Changing a minibinder for a Bet v I/Major latex protein domain

The target is a Bet v I/Major latex protein domain-containing protein from leotiomyceta, possibly just one domain of it.

Target sequence: MSKSSLVHYTTVTRDVDAPIGELWGLVAGFGAEKAWYPGAISVSLEGFGLGSIRTFDYVYPAGKNKGKRYTFSEELTECDASKHSMTFRVRRPDYPDMIAFGTTVLDSLGPNKSRFRWIAEGSPLPDEYMAVLREDLDERFDRLIVAMANQLVKDD

Starting binder sequence: MDRRELIMEAWFLVGEAEDLSDDDRKELAEMKRELMEVLESSPDDPESNKEIEEKIEEIRRKIEELQQ

The predicted pose of the binder on its target:
Amino acid sequence: MSKSSLVHYTTVTRDVDAPIGELWGLVAGFGAEKAWYPGAISVSLEGFGLGSIRTFDYVYPAGKNKGKRYTFSEELTECDASKHSMTFRVRRPDYPDMIAFGTTVLDSLGPNKSRFRWIAEGSPLPDEYMAVLREDLDERFDRLIVAMANQLVKDD
Amino acid sequence: MDRRELIMEAWFLVGEAEDLSDDDRKELAEMKRELMEVLESSPDDPESNKEIEEKIEEIRRKIEELQQ
Repeated sequence: MSKSSLVHYTTVTRDVDAPIGELWGLVAGFGAEKAWYPGAISVSLEGFGLGSIRTFDYVYPAGKNKGKRYTFSEELTECDASKHSMTFRVRRPDYPDMIAFGTTVLDSLGPNKSRFRWIAEGSPLPDEYMAVLREDLDERFDRLIVAMANQLVKDD
Repeated sequence: MDRRELIMEAWFLVGEAEDLSDDDRKELAEMKRELMEVLESSPDDPESNKEIEEKIEEIRRKIEELQQ
């Protein structure tokens, strides 16, 4: 299935009190997520640049799924630093037929304020599954953006 | 189990299991693929949900067998 056949799963938007360059430096550090990503037990990187794959060993750090563990990987498929945008394809070894993409996009709201959007899209799924997935992704993406914002505050 | 609980159980199935070889994970992923097809194609009713529960249990028993 090509990307053009995808449906929108969710978008989480949060404004962060940080310069866009600092926020971009953190989110675009593909493979370095262990430093800030809640629940990342380990992160490894295979390759460099477009086509590189980051692989997470992950445990839910909070919420109703707290303690559940699984592995997933993300391939960097698009990256445009001039637009502060990157897209990655999500894969799970235990669910190889899954088609899913994440996109992170930043917009400047001023010298010390940025807008972070985390967008998920993928193949159509049954309505009940879509509802469960959307709830999970909304919680996860919000937690991730907050974690990045908190990481940057520590540095003044 | 209600349908939302079954979906969450299926979502984590196989992936949360530890200490499995790559070949065993491929075998289990195929079993999971069949489960996900049933989930995708069936309505939310007691008969269909029971079928899903049985498939989940079949996969869990297989995981236990492979971990020995």

All structures and outcomes here come from computational prediction, with no laboratory measurement behind them.

Q: The binder's F12, in helix 1, rests against the target's Y60, N65, K68 and Y70, while loop residue E16 forms a salt bridge with K68. What does F12W+E16H do?

A: It is predicted to impair binding, and no reliable complex emerges. The larger ring may fit poorly, or the lost charge pair may matter. The starting design stays.

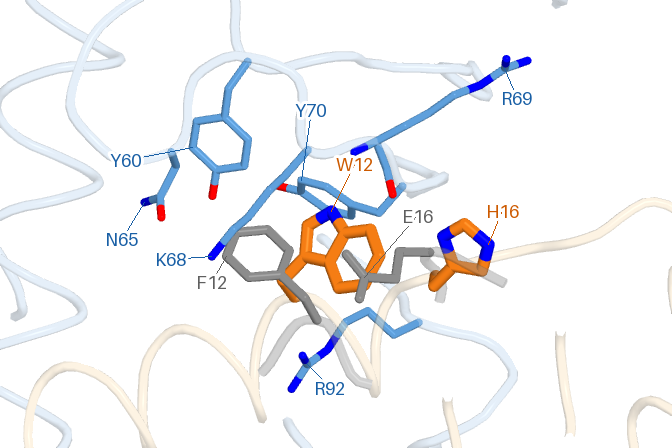
F12W+E16H near target Y60, K68 and Y70, with old side chains gray, new ones orange and target residues blue. Each close-up shows one of several predicted models, with close polar atoms joined by dashes; the text goes by what most predictions agree on, which may be fewer bonds.

Q: The binder's W11 contacts the target's R92, Y95, M98, Y129 and L133, with a backbone hydrogen bond to R92. M36, in helix 2, meets target Y95 and Y129. How does W11E+M36F fare?

A: Predicted affinity decreases, and the binder's placement becomes uncertain. A charge among largely hydrophobic neighbors could be costly, as could a rigid ring replacing methionine.

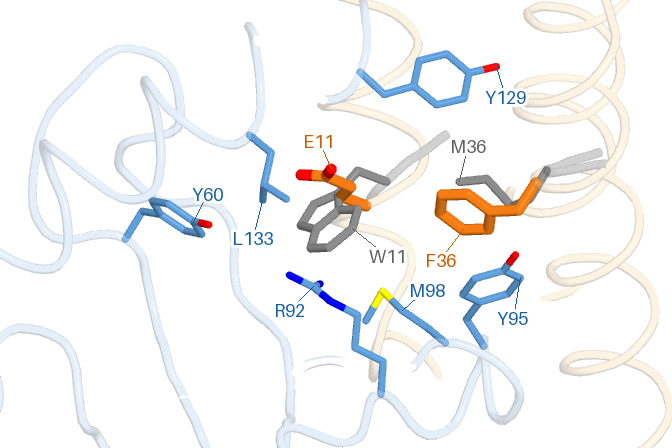
W11E+M36F beside target R92, Y95, Y129 and L133.

Q: The binder's L13 grazes the target's D94, and E40 lies against target P126. What comes of L13F+E40N?

A: Predicted binding is about the same, so neither change is kept. N40 still meets P126. The binder shifts, and F13 takes over contacts with Y60, N65 and K68 from F12, so one ring may simply be substituting for another.

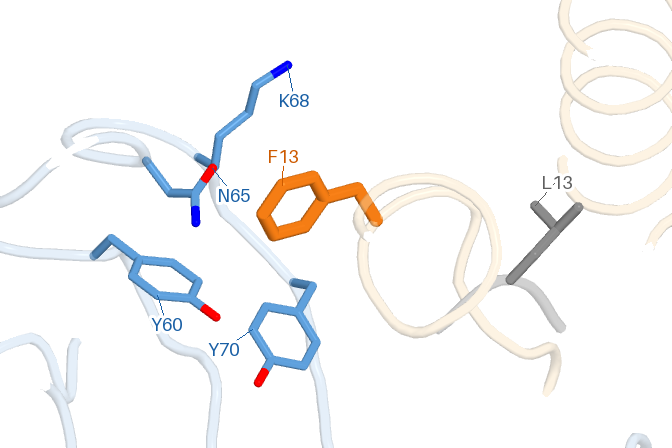
L13F with target Y60, N65, K68 and Y70.

Q: Near the end of helix 1, the binder's V14 touches the target's D94. What about V14M?

A: Predicted affinity increases greatly, making this the best design so far. The binder repositions, M14 settles against target Y95 and M98, and W11 moves its backbone hydrogen bond from target R92 to Y129. Long, flexible methionine probably reaches a hydrophobic patch that valine cannot.

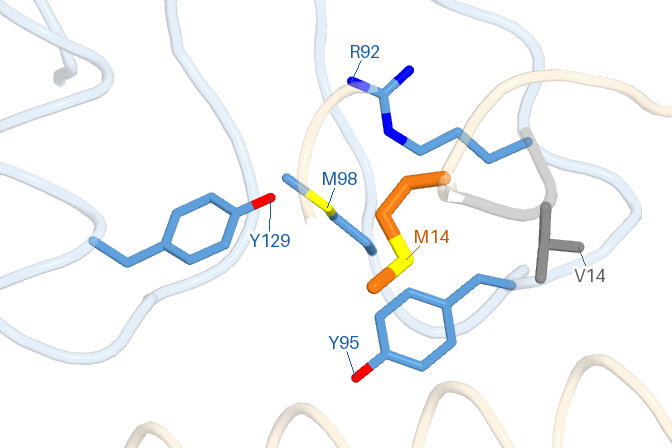
V14M among target R92, Y95, M98 and Y129.

Q: The binder's R4 touches the target's V132 and pairs with E135, near the like-charged K64. W11 now contacts target R92, M98, Y129 and L133. Where does R4V+W11F lead?

A: The mutant is far less likely to bind, by the model, which finds no convincing arrangement. Valine cannot form the salt bridge and phenylalanine offers less surface, but their effects cannot be separated here.

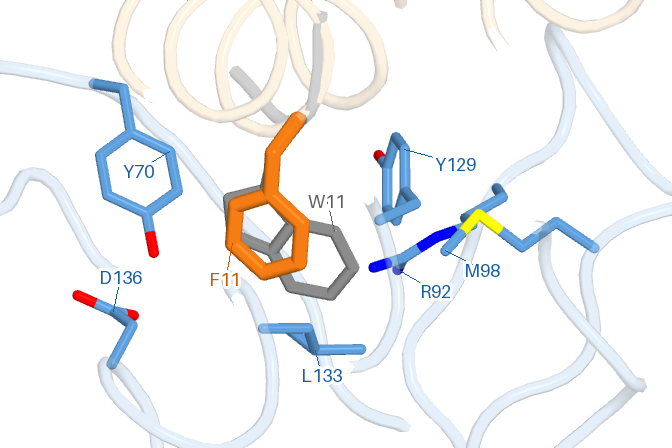
W11F near target R92, M98, Y129 and L133.

Q: The binder's I7 sits against E128, Y129 and V132 on a target helix. What happens with I7Y?

A: It is predicted to impair binding severely, leaving no dependable pose. Tyrosine is probably too bulky for this spot between helices.

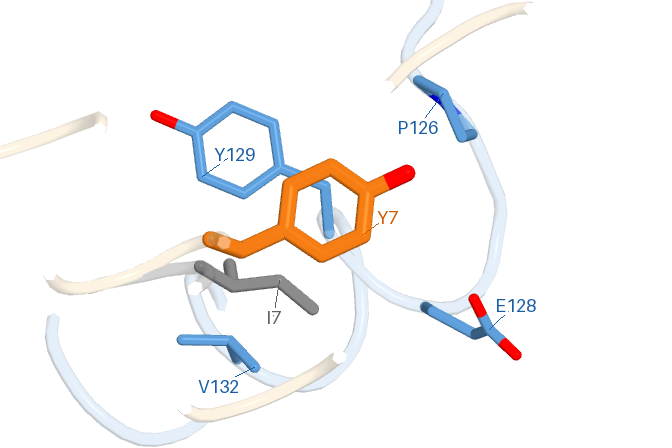
I7Y facing target E128, Y129 and V132.

Q: The binder's R4, early in helix 1, still pairs with the target's E135. How does R4P compare?

A: It is far inferior by the score, with no trustworthy complex. Proline removes the positive charge and may also disturb the helix.

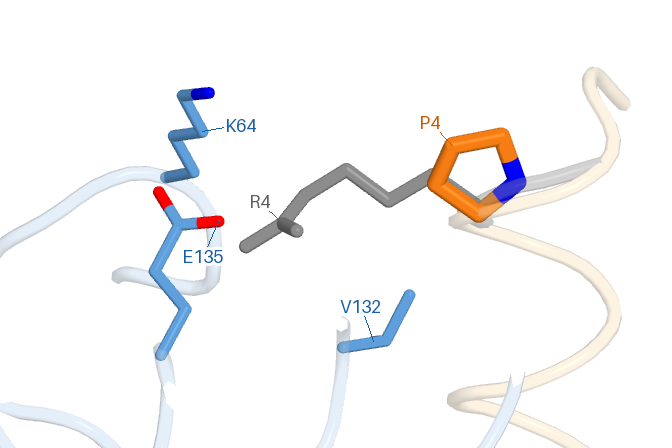
R4P near target K64, V132 and E135.

Q: In the current pose, the binder's E16 only brushes the target's D94. What does E16Y bring?

A: Predicted affinity hardly moves, and the change is not kept. Y16 lies against target S73 and P93, and M14 gains a backbone hydrogen bond to target R92. Extra contacts evidently need not improve the prediction.

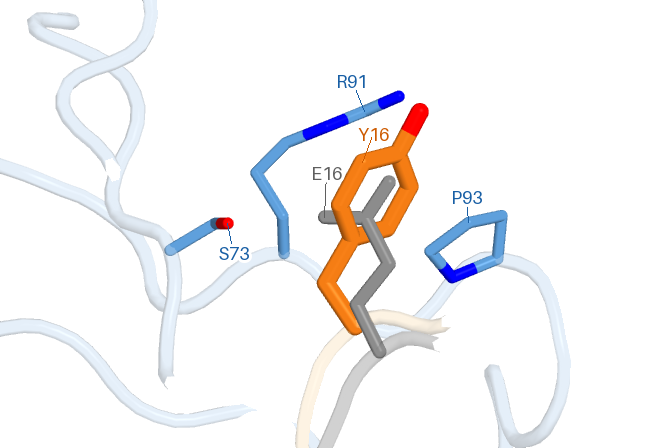
Target S73, R91 and P93 around E16Y.

Q: The binder's M8, in helix 1, leans on the target's V132 and D136. What follows from M8K?

A: Predicted affinity decreases sharply, and the model cannot place the binder with confidence. The contacts offer no clear explanation, since lysine might have paired with D136.

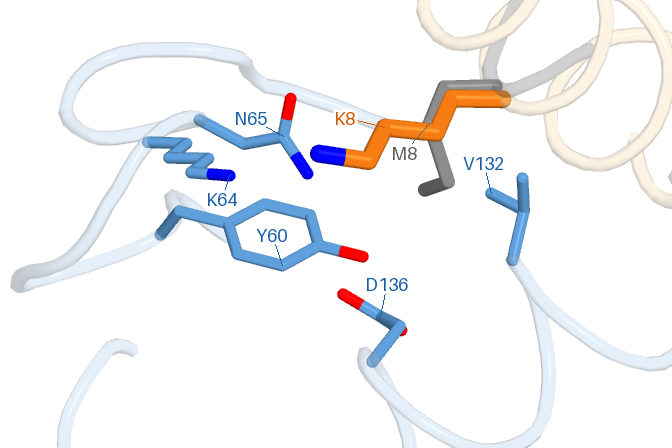
M8K with target K64, V132 and D136.

Q: The binder's G15 has only slight contact with the target's T71, as does E16 with target D94. How does G15Q+E16T turn out?

A: It is predicted to improve binding, and both changes join V14M in the best design so far. Q15 hydrogen-bonds to target Y60 and Y70, while T16 only skims the surface. W11 also gains a hydrogen bond to target D136. Glutamine's amide plausibly suits the tyrosine hydroxyls, though neither change is tested alone.

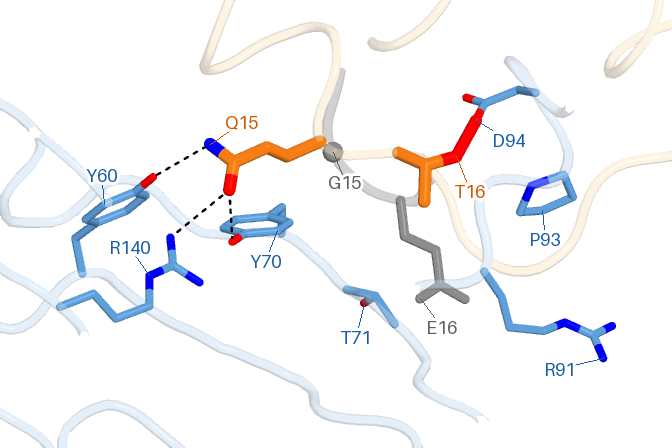
G15Q+E16T beside target Y60, Y70, T71 and D94.

Q: The binder's R4 no longer rests on the target's V132 but keeps its salt bridge with E135. What is the effect of R4L?

A: The model rates binding as much less likely. L4 scarcely reaches V132, and the hydrogen bonds from W11 to target D136 and Q15 to target Y60 disappear. As with valine and proline, losing the charge pair is a likely cause.

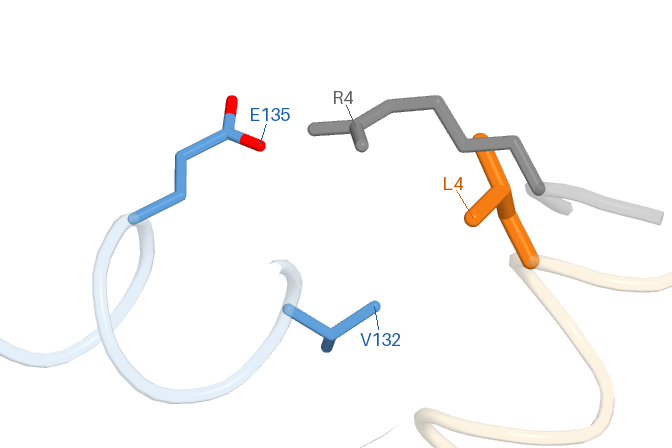
R4L opposite target V132 and E135.

Q: The binder's M8 now touches the target's K64 and V132. W11 contacts target Y129, V132 and L133 and hydrogen-bonds to D136. What about M8R+W11Q?

A: This mutant is superior by the score and becomes the best design so far. R8 lies against target K64 and N65, despite sharing K64's charge. Q11 retains contact with Y129, V132 and L133 and hydrogen-bonds to Y129's backbone. A neutral amide may suit this site better than the glutamate or phenylalanine tried earlier, but each came with a second change. Why arginine is accepted where lysine was not is unclear, as the surrounding design also differs.

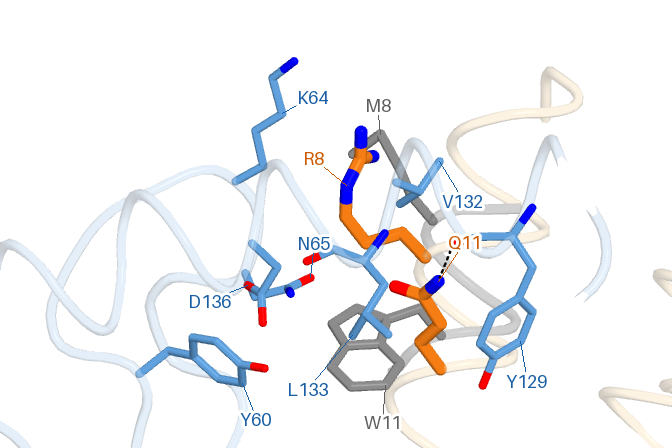
M8R+W11Q among target K64, N65, Y129, V132 and L133.

Q: The binder's T16 lightly touches the target's Y70, T71 and D94, and L39, in helix 2, contacts target Y129. How does T16I+L39Q do?

A: Predicted affinity falls steeply, with no credible pose. Position 16 has accepted quite different side chains, so suspicion falls on the loss of leucine's hydrophobic contact, though this is not isolated.

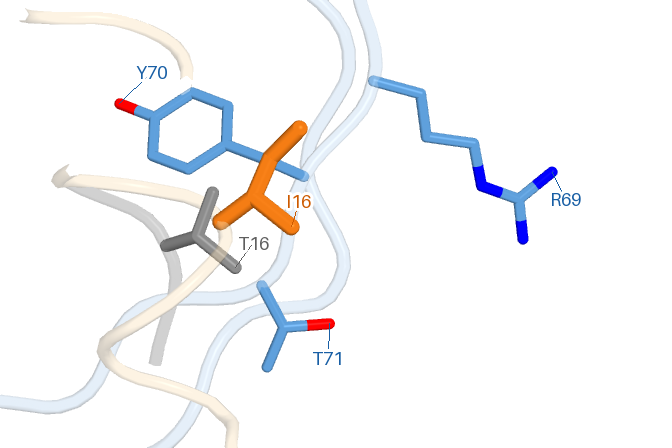
T16I near target R69, Y70 and T71.

Q: The binder's I7 still meets the target's E128, Y129 and V132. What does I7A do?

A: Predicted affinity increases, and the change enters the best design so far. A7 keeps E128 and V132, the binder's A10 now reaches Y129, and Q15 gains a hydrogen bond to target R140. A small side chain probably lets the helix sit closer, consistent with tyrosine's poor result.

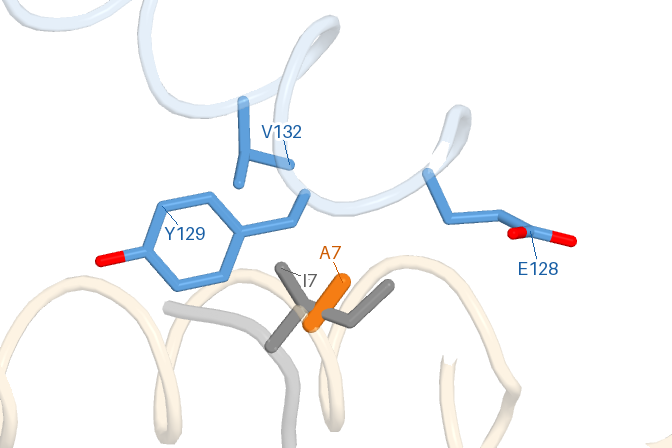
I7A against target E128, Y129 and V132.

Q: The binder's R8 now touches the target's K64 and V132 and pairs with E135, while loop residue E18 grazes target D94. What results from R8E+E18S?

A: The mutant is about level by the score and is not carried forward. E8 forms a salt bridge with K64 and S18 hydrogen-bonds to D94, but the binder's E9 loses its salt bridge with target K68. Position 8 lies between opposite charges, so it may just be trading partners.

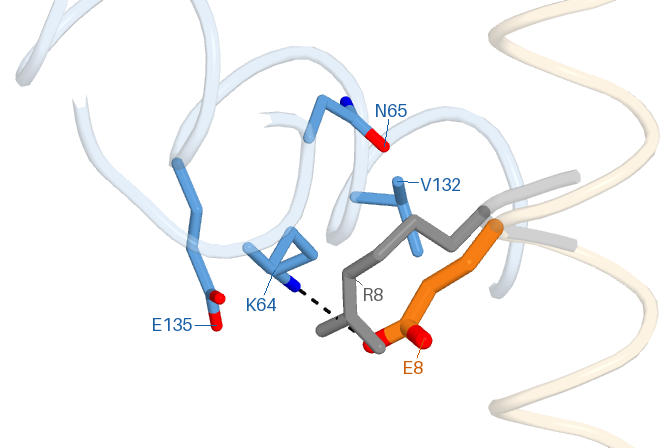
R8E with target K64, N65, V132 and E135.

Q: The binder's M36 nestles against the target's Y95, P126 and Y129. How does M36Y compare?

A: It is less likely to bind, by the model. Y36 keeps Y95 and P126 but exchanges Y129 for L125. The binder's A10 also loses Y129, and Q15 loses target R140. The stiff ring may nudge the binder out of position.

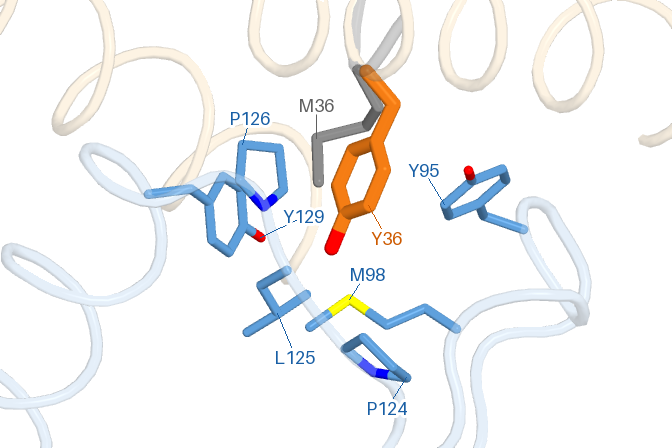
M36Y beside target Y95, L125, P126 and Y129.

Q: With the binder's M36 still against target Y95, P126 and Y129, what happens with M36K?

A: It is predicted to impair binding greatly, and no reliable complex is found. Lysine resembles methionine in shape but probably brings an unpaired charge into a hydrophobic patch.

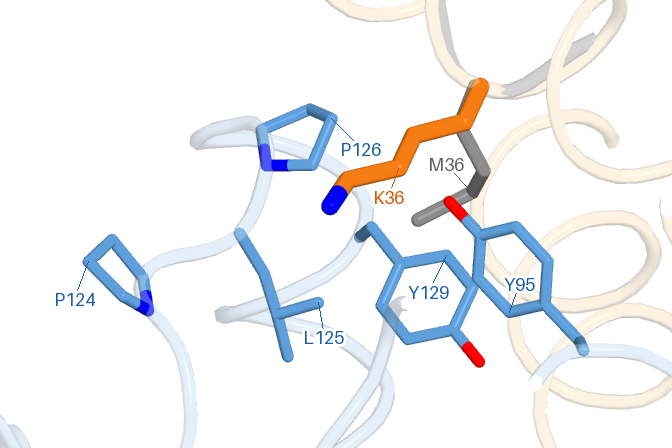
M36K near target Y95, P126 and Y129.

The best design overall is I7A+M8R+W11Q+V14M+G15Q+E16T. It has a confidently modelled interface and is far superior to the start by the score.

Final binder sequence: MDRRELAREAQFLMQTAEDLSDDDRKELAEMKRELMEVLESSPDDPESNKEIEEKIEEIRRKIEELQQ

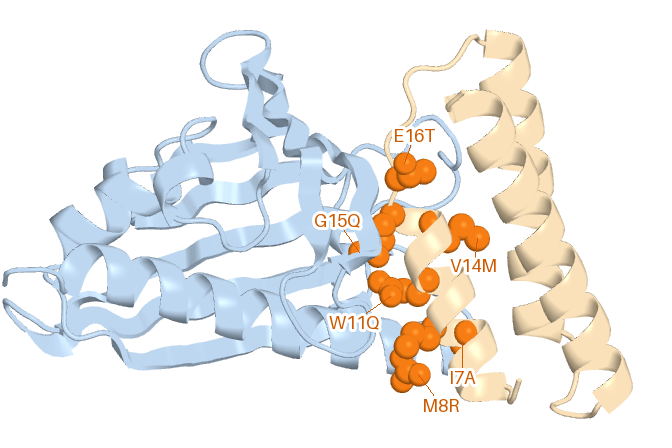
The final complex, with the target pale blue, the binder pale orange and the changed side chains as orange spheres.

On this target, the predictions favor flexible hydrophobic side chains against Y95 and Y129, supplied by methionines at binder positions 14 and 36. Along the target helix, they favor arginine at binder position 4 to pair with E135 and a small residue at 7 against E128 and V132. The preferred design also has glutamine at 11 beside target Y129, L133 and D136, and glutamine at 15 hydrogen-bonding to target Y60, Y70 and R140, although both arrived with other changes. Binder F12 covers target Y60, K68 and Y70, and helix 2 adds salt bridges from K32 to target D94 and R33 to target D97.

The predictions argue against a bulky ring at binder position 7, tyrosine or lysine at 36, and uncharged replacements for R4. Position 8 accepts arginine or glutamate in the later designs, but lysine fares poorly in an earlier one. Replacing F12 or L39 also looks risky, though that evidence comes only from paired changes.